# Nanobody Mutations Against a Bulb-Type Lectin Domain

The target is a bulb-type lectin domain-containing protein from Streptomyces.

Target sequence: MHSDRMRITMRAGGDLVISDENGTVRWSSGTTGQNNYATFKADGELVVRSAYQHTLWSSRTGGHTGAKLVIQNDGNVTILSSGDQTLWAAGTQH

Starting binder, a nanobody (VHH) numbered sequentially along its chain: DVQLVESGGGLVQAGGSLGLSCAASGTIYKNNFMGWYRQAPGKQREMVATSNGRGNGFYADSAKGRFTISRDNAKNTVYLQMNSLKPEDTAVYYCNYVPVSIFPRDSEYWGQGTQVTVSS

Here is the predicted structure of the unmutated complex.
Amino acid sequence: MHSDRMRITMRAGGDLVISDENGTVRWSSGTTGQNNYATFKADGELVVRSAYQHTLWSSRTGGHTGAKLVIQNDGNVTILSSGDQTLWAAGTQH
Amino acid sequence: DVQLVESGGGLVQAGGSLGLSCAASGTIYKNNFMGWYRQAPGKQREMVATSNGRGNGFYADSAKGRFTISRDNAKNTVYLQMNSLKPEDTAVYYCNYVPVSIFPRDSEYWGQGTQVTVSS
Repeated sequence: MHSDRMRITMRAGGDLVISDENGTVRWSSGTTGQNNYATFKADGELVVRSAYQHTLWSSRTGGHTGAKLVIQNDGNVTILSSGDQTLWAAGTQH
Repeated sequence: DVQLVESGGGLVQAGGSLGLSCAASGTIYKNNFMGWYRQAPGKQREMVATSNGRGNGFYADSAKGRFTISRDNAKNTVYLQMNSLKPEDTAVYYCNYVPVSIFPRDSEYWGQGTQVTVSS
């Protein structure tokens, strides 16, 4: 996922990062593992898991059916409820 | 939605082998994990093996060296070859599908399970 402002990337070392338009990492899940993956669940939870299916990081935003992961125009990355309330924010605005 | 159909369970003597299969159908993401979990009576469900579909298999310690996970991506099917089976492998084996996507679409999916019984 990306925009002109931000890019969300799973790095080879297993860290989910949010980078700005200059390639500077502004947020990191802080996870390690060669085959980690990220998934945004239907209930609104963003997770990073190992290939062994252990949850390594969570936005802790489950239980919000209809939530969406959004790259904002100011460069923030947020999880919004179906009613557009902010459930989680990376704080990457700049 | 994704539907999972498992097959291949049954009764086998200790030291024997079984092959399980699970076909996924419906809205399939290109990037996904498919895998096998098991649950014995009175125990929690545990991961046995998972595959990312790119030639990598990941195994619980209890499965290493005896079980092999593989995929046929054209058929959206995952296989578990179980060799050197032991009575402690007796369980219901569940197929699992996890989409690898940060776009909100689907939850994880589970099959109904297939019984594997290993007699001593």

All structures here are computed models, and every gain or loss in binding is a prediction, not a measurement.

## p.Phe103Ala

The first mutant carries p.Phe103Ala, in CDR3 of the binder, and is predicted to bind about as well as the start, which remains the best design so far. Phe103 rests against the target's Met1. Ala103 has no steady contact with the target, though the neighboring Ile102 now reaches the target's Leu46. The contact between Phe103 and Met1 probably contributes little.

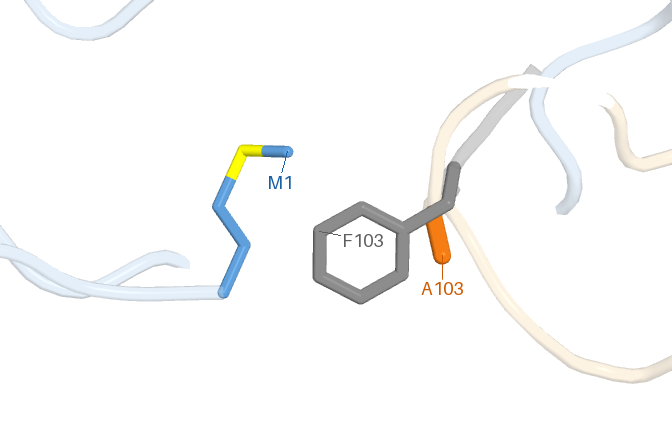
Close-up of p.Phe103Ala near the target's Met1, with the old side chain in gray, the new one in orange and the target in blue. The close-ups each come from a single predicted structure, whose polar contacts are dashed; some don't hold up in repeat predictions, and the text doesn't count them.

## p.Ile102Phe

With p.Ile102Phe, the next CDR3 residue along, the mutant is predicted to bind better and becomes the best design so far. Ile102 sits among the target's Met1, Ile8, Ala38 and Leu69, all nonpolar. Phe102 keeps all four contacts and adds Leu46, while the binder's Pro104 gains contact with the target's Lys41. The likely reason is size: a larger nonpolar side chain covers more of this nonpolar patch.

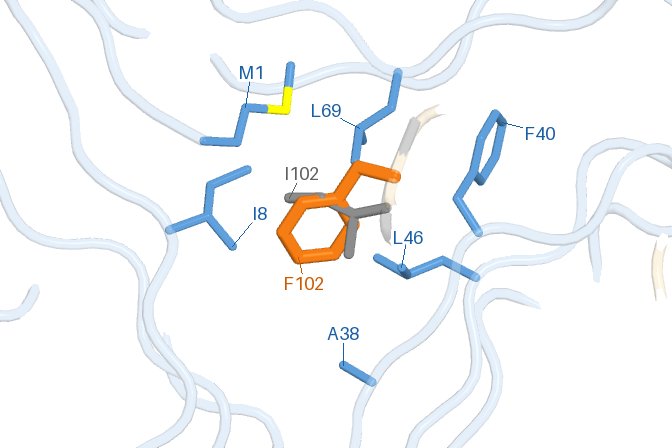
Close-up of p.Ile102Phe among the target's Met1, Ile8, Ala38, Phe40, Leu46 and Leu69.

## p.Phe58Asn

The mutation p.Phe58Asn, in CDR2, is predicted to weaken binding, so Phe58 stays. In the best design so far, Phe58 lies against Asn35, Ala51 and Tyr52 in the target's loops. Asn58 keeps Ala51 and Tyr52 but loses Asn35, and the binder's Thr50 no longer packs against the target's Gln53. A small, polar amide probably makes a poorer partner for Ala51 and Tyr52 than an aromatic ring does.

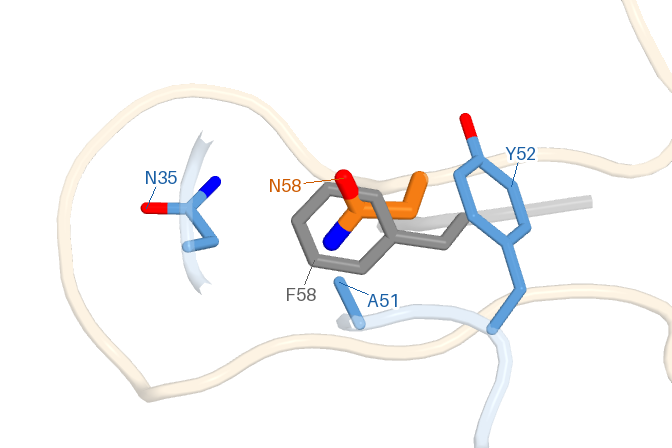
Close-up of p.Phe58Asn beside the target's Asn35, Ala51 and Tyr52.

## p.Phe102Val

Here p.Phe102Val changes the CDR3 position that now holds Phe, and the mutant comes out behind in the prediction. The best design so far keeps Phe102. Val102 still meets the target's Met1, Ala38, Leu46 and Leu69 but loses Ile8. Nearby, Ser101 trades its backbone hydrogen bond to Thr39 for one with the backbone of Ala38, and Pro104 loses both Phe40 and Lys41. Val is nonpolar too, so its smaller size is the likelier fault.

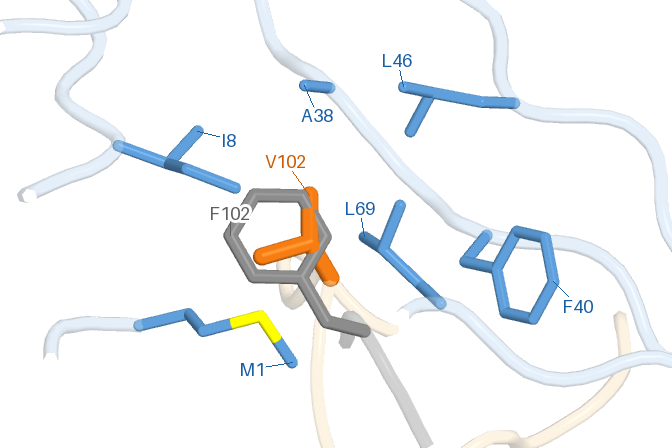
Close-up of p.Phe102Val near the target's Met1, Ile8, Ala38, Phe40, Leu46 and Leu69.

## p.Phe103Gln

The mutant with p.Phe103Gln is predicted to bind about equally well, and the best design so far is unchanged. Phe103 touches the target's Met1; Gln103 gives that up for a glancing contact with Phe40, and Pro104 loses Lys41. Ala at this position, tried in the starting design, also made little difference. Together the two suggest that this edge of CDR3 tolerates the loss of an aromatic side chain.

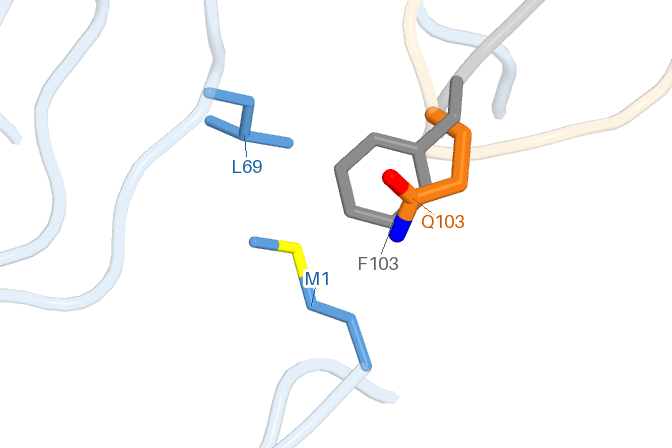
Close-up of p.Phe103Gln near the target's Met1 and Leu69.

## p.Phe58Gln with p.Tyr59Ile

This mutant pairs two CDR2 mutations, p.Phe58Gln and p.Tyr59Ile, and is predicted to bind much worse. Neither is kept. Phe58 contacts the target's Asn35, Ala51 and Tyr52, and Tyr59 only grazes Tyr52. The model finds no reliable placement for the mutant on the target, so there are no new contacts to interpret. Nor can the loss be assigned to either mutation.

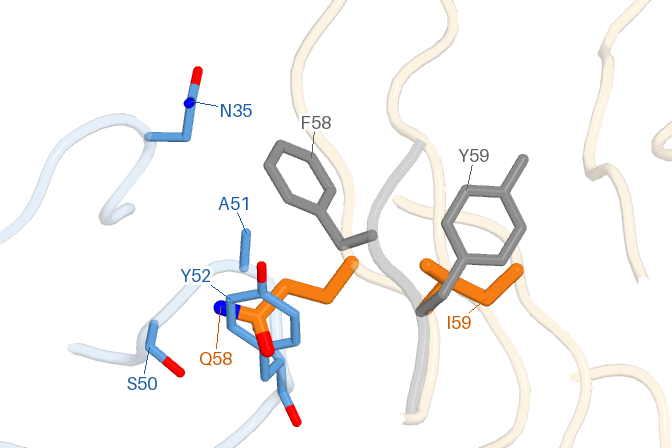
Close-up of p.Phe58Gln with p.Tyr59Ile, laid onto the earlier design's pose, near the target's Asn35, Ser50, Ala51 and Tyr52.

## p.Phe58Thr

Changing the same CDR2 residue alone, p.Phe58Thr is predicted to leave binding roughly unchanged, and Phe58 is retained. Like Asn58, Thr58 keeps the target's Ala51 and Tyr52 and loses Asn35. The salt bridge between the binder's Glu108 and the target's Arg49 also disappears, without a clear predicted cost. Thr is small but carries a methyl group, which may suit Ala51 and Tyr52 better than Asn's amide.

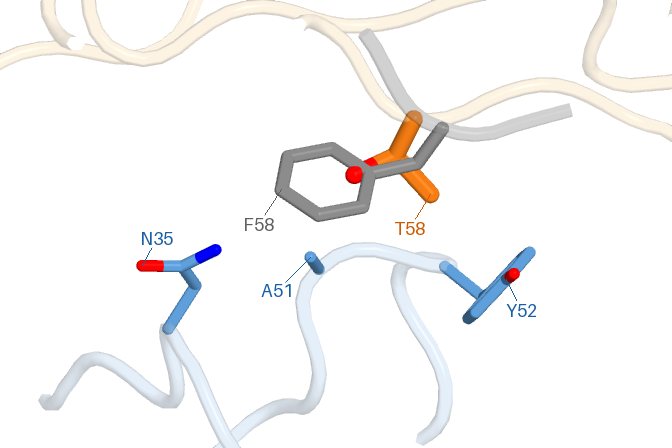
Close-up of p.Phe58Thr beside the target's Asn35, Ala51 and Tyr52.

## p.Val98Asn

The mutation p.Val98Asn, at the start of the CDR3 contacts, is predicted to destabilize the complex, and Val98 stays in the best design so far. Val98 packs against the target's Tyr37. Asn98 makes only slight contact with Tyr37, Arg49 and Gln53, and Pro104 loses Lys41. A polar amide is probably a poor substitute for a nonpolar side chain against the ring of Tyr37.

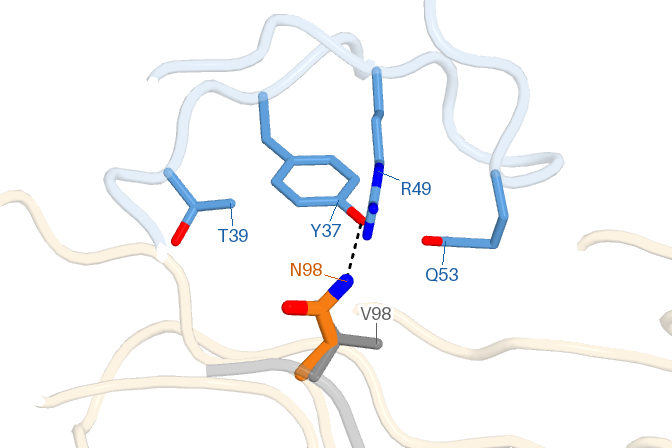
Close-up of p.Val98Asn near the target's Tyr37, Thr39, Arg49 and Gln53.

## p.Ser101Trp

In the middle of CDR3, p.Ser101Trp is predicted to bind far more weakly, and Ser101 is kept. The backbone of Ser101 forms hydrogen bonds with the target's Thr39 and Phe40, both in a strand. With Trp101 the model no longer settles on a way to dock, so the fate of those bonds cannot be read. The much greater bulk of Trp may be more than this close backbone pairing can accommodate.

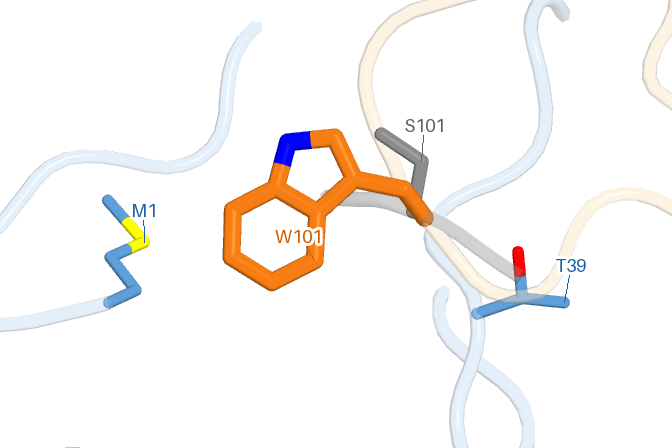
Close-up of p.Ser101Trp, laid onto the earlier design's pose, near the target's Met1 and Thr39.

## p.Phe58Asp with p.Ser107Tyr

This mutant joins p.Phe58Asp in CDR2 to p.Ser107Tyr in CDR3, and it falls far behind in the prediction. The best design so far does not change. Phe58 packs on the target's Asn35, Ala51 and Tyr52, while Ser107 lightly touches Ala42 and Asp43. The mutant has no dependable predicted pose. A negative charge in place of Phe58 may contribute, but the pair does not show which mutation matters more.

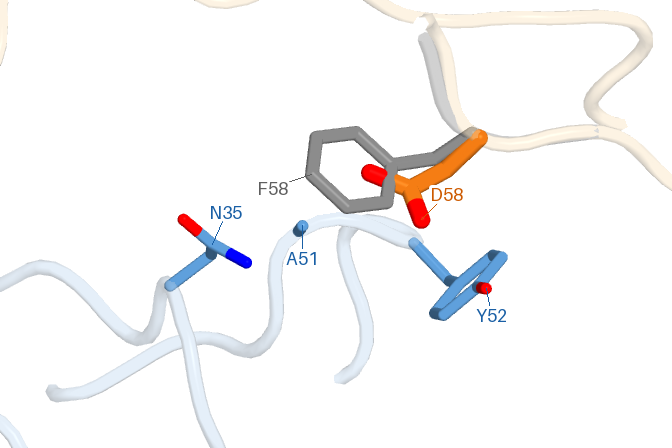
Close-up of p.Phe58Asp, laid onto the earlier design's pose, near the target's Asn35, Ala51 and Tyr52.

## p.Phe33Trp with p.Val98Ile

Two mutations arrive together, p.Phe33Trp in CDR1 and p.Val98Ile in CDR3, and they are predicted to strengthen binding greatly. Both are carried forward in the new best design so far. Trp33 keeps Phe33's contacts with the target's Tyr37 and Ala51. Ile98 keeps Val98's contact with Tyr37 and adds Gln53. Each new side chain is larger and still largely nonpolar, which probably helps around Tyr37, though the gain cannot be divided between them.

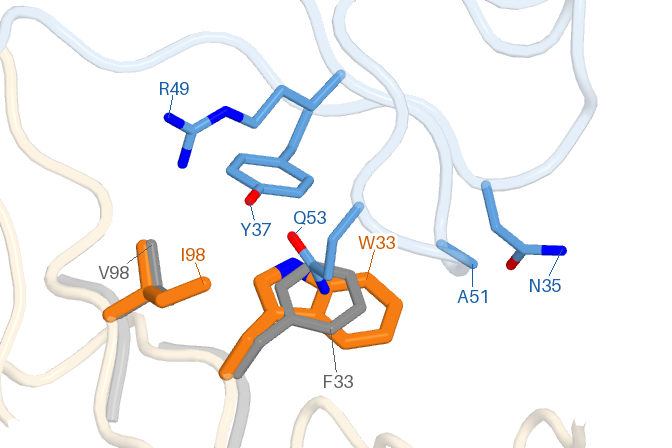
Close-up of p.Phe33Trp with p.Val98Ile near the target's Asn35, Tyr37, Arg49, Ala51 and Gln53.

## p.Ser101Ile

Returning to the middle of CDR3, p.Ser101Ile is predicted to bind worse, and Ser101 remains. Ile101 preserves the backbone hydrogen bonds to the target's Thr39 and Phe40, so the loss lies elsewhere. Ile98 gives up Gln53, Phe102 gives up Ile8, and Pro104 gives up Lys41. A bulkier side chain at 101 may disturb its neighbors.

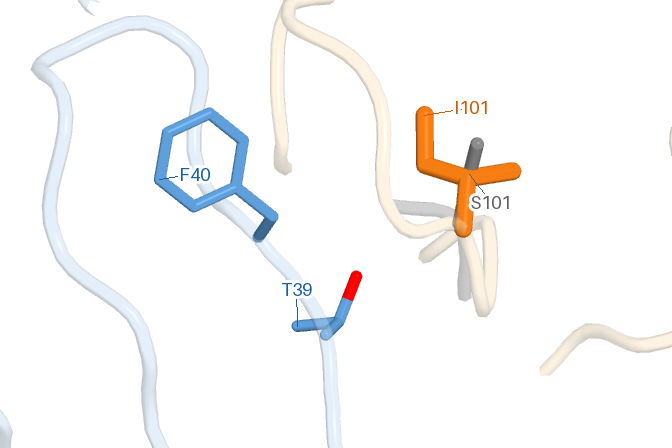
Close-up of p.Ser101Ile near the target's Thr39 and Phe40.

## p.Phe58Gln with p.Ser107Thr

This mutant combines p.Phe58Gln in CDR2 with p.Ser107Thr in CDR3 and is predicted to bind more weakly; neither mutation is adopted. Gln58 keeps the target's Ala51 and Tyr52, and gains a hydrogen bond to Tyr52, but loses Asn35. In the best design so far, Ser107 packs on Lys41 and its side chain hydrogen-bonds to the backbone of Ala42; Thr107 merely brushes Ala42. The new hydrogen bond apparently does not make up for what the pair loses, and the two effects remain tangled.

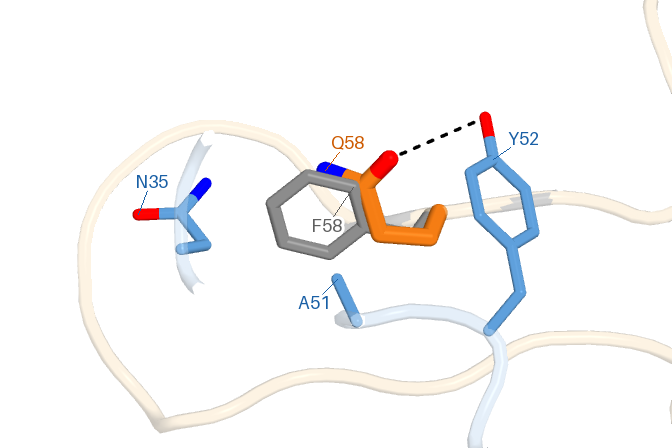
Close-up of p.Phe58Gln beside the target's Asn35, Ala51 and Tyr52.

## p.Pro104Met with p.Ser107Glu

With p.Pro104Met and p.Ser107Glu, both in CDR3, the mutant is predicted to bind much more weakly, so Pro104 and Ser107 stay. Pro104 packs on the target's Phe40 and Lys41; Met104 keeps Lys41 but exchanges Phe40 for Gly66. Glu107 packs on Ala42 but loses Ser107's hydrogen bond to the Ala42 backbone and its contact with Lys41. These losses plausibly add up, but their separate shares are unknown.

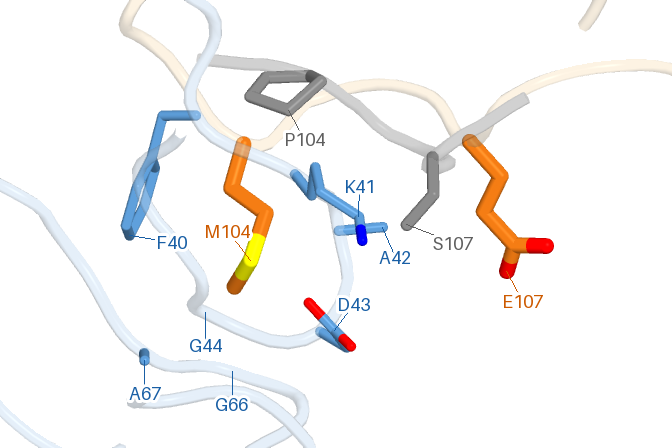
Close-up of p.Pro104Met with p.Ser107Glu near the target's Phe40, Lys41, Ala42, Asp43, Gly44, Gly66 and Ala67.

## p.Ser101Thr

The mutation p.Ser101Thr is predicted to stabilize the complex, and Thr101 joins the best design so far. Its backbone hydrogen bonds to the target's Thr39 and Phe40 are the same as Ser101's, and no other contact changes, so the contacts do not explain the gain. Thr adds just one methyl group and keeps the hydroxyl, a far smaller step than Ile or Trp; that modest size may be why it is accepted.

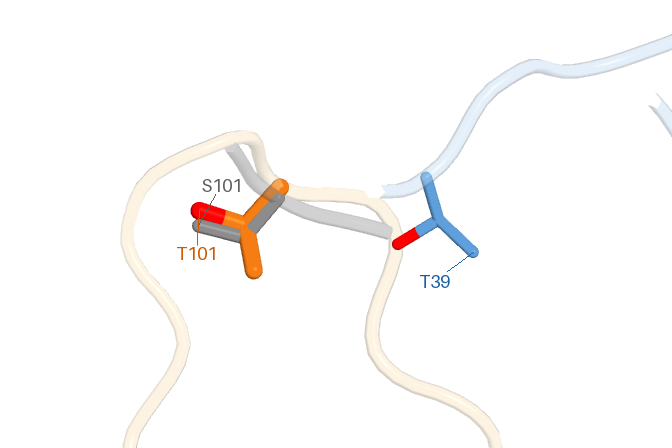
Close-up of p.Ser101Thr near the target's Thr39.

## p.Phe102Val with p.Phe103Tyr

Neighboring CDR3 residues change together in p.Phe102Val with p.Phe103Tyr, and the mutant is predicted to bind far worse. Both Phe residues are retained. Val102 holds on to the target's Met1 and Leu69 but loses Ile8, Ala38 and Leu46, while Tyr103 keeps Phe103's contact with Met1. Ile98 also loses Gln53, and Pro104 loses Ala42. Val102 probably fills the nonpolar patch poorly, as its earlier solo trial suggests, but Tyr103's share is unknown.

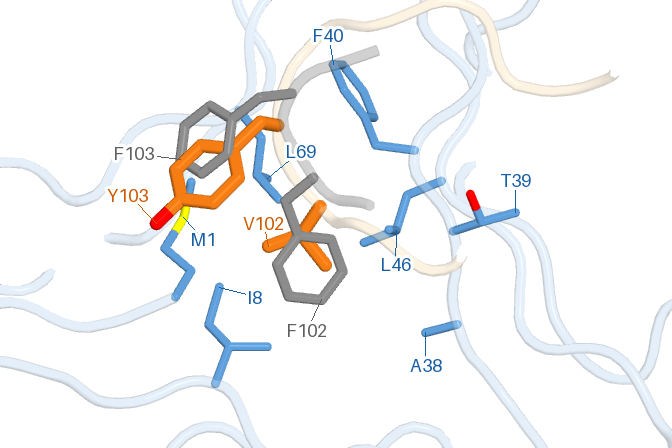
Close-up of p.Phe102Val with p.Phe103Tyr near the target's Met1, Ile8, Ala38, Thr39, Phe40, Leu46 and Leu69.

## p.Thr50Arg with p.Phe103Arg

This mutant places p.Thr50Arg in CDR2 and p.Phe103Arg in CDR3, and it is predicted to bind much worse; the best design so far stands. Arg50 keeps Thr50's hydrogen bond to the backbone of the target's Ala51 and its packing on Gln53, and adds a hydrogen bond to the target's Tyr37. The binder's own Tyr37 gains one to Gln53. Against this, Arg103 loses Met1, Pro104 loses Ala42, and Ser107 loses its hydrogen bond to the Ala42 backbone. The two added positive charges may be costly, but the contacts do not settle which one matters.

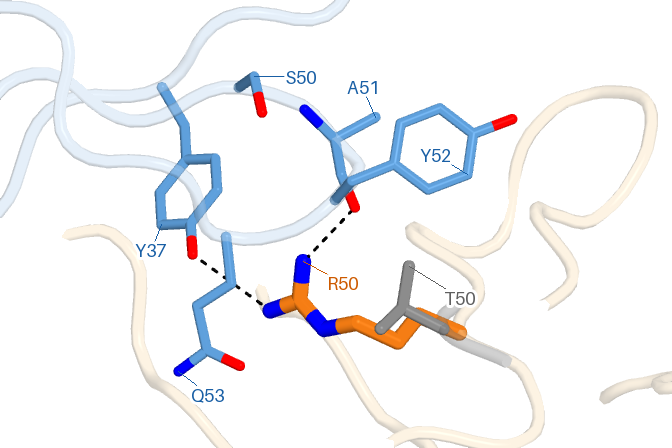
Close-up of p.Thr50Arg near the target's Tyr37, Ser50, Ala51, Tyr52 and Gln53.

## The Best Design Overall

The best design overall is the p.Ser101Thr mutant, which also carries p.Ile102Phe, p.Phe33Trp and p.Val98Ile. It is predicted to bind far more tightly than the starting binder.

Final binder sequence: DVQLVESGGGLVQAGGSLGLSCAASGTIYKNNWMGWYRQAPGKQREMVATSNGRGNGFYADSAKGRFTISRDNAKNTVYLQMNSLKPEDTAVYYCNYIPVTFFPRDSEYWGQGTQVTVSS

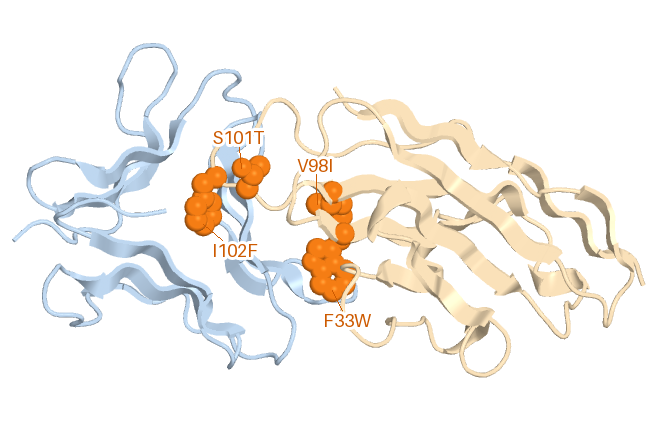
The whole final complex, with the target in pale blue, the binder in pale orange and the side chains that differ from the start as orange spheres.

## What This Target Wants From a Binder

The predictions favor a large, nonpolar side chain at binder position 102, set among the target's Met1, Ile8, Ala38, Leu46 and Leu69. Phe is preferred to Ile, and Val falls short.

Around the target's Tyr37, they favor Trp33 and Ile98, though these were tested only as a pair. Asn at 98 is disfavored.

Position 101 pairs with the target's strand through its backbone and seems to need a small side chain: Thr is preferred to Ser, while Ile and Trp are disfavored.

At 58, Phe and Thr come out alike and Asn worse. Gln and Asp appeared only in losing pairs, so the case against them is weaker.

Position 103 tolerates Ala and Gln, at least in the earlier designs; Tyr and Arg there were tried only alongside other mutations.

Pro104, Ser107 and Thr50 look worth keeping for their contacts with Phe40, Lys41, Ala42, Ala51 and Gln53, but their replacements were never tested alone.

Overall, the predictions advise against shrinking Phe102, adding bulk at 101, or trusting an extra hydrogen bond to rescue a design that loses contacts elsewhere.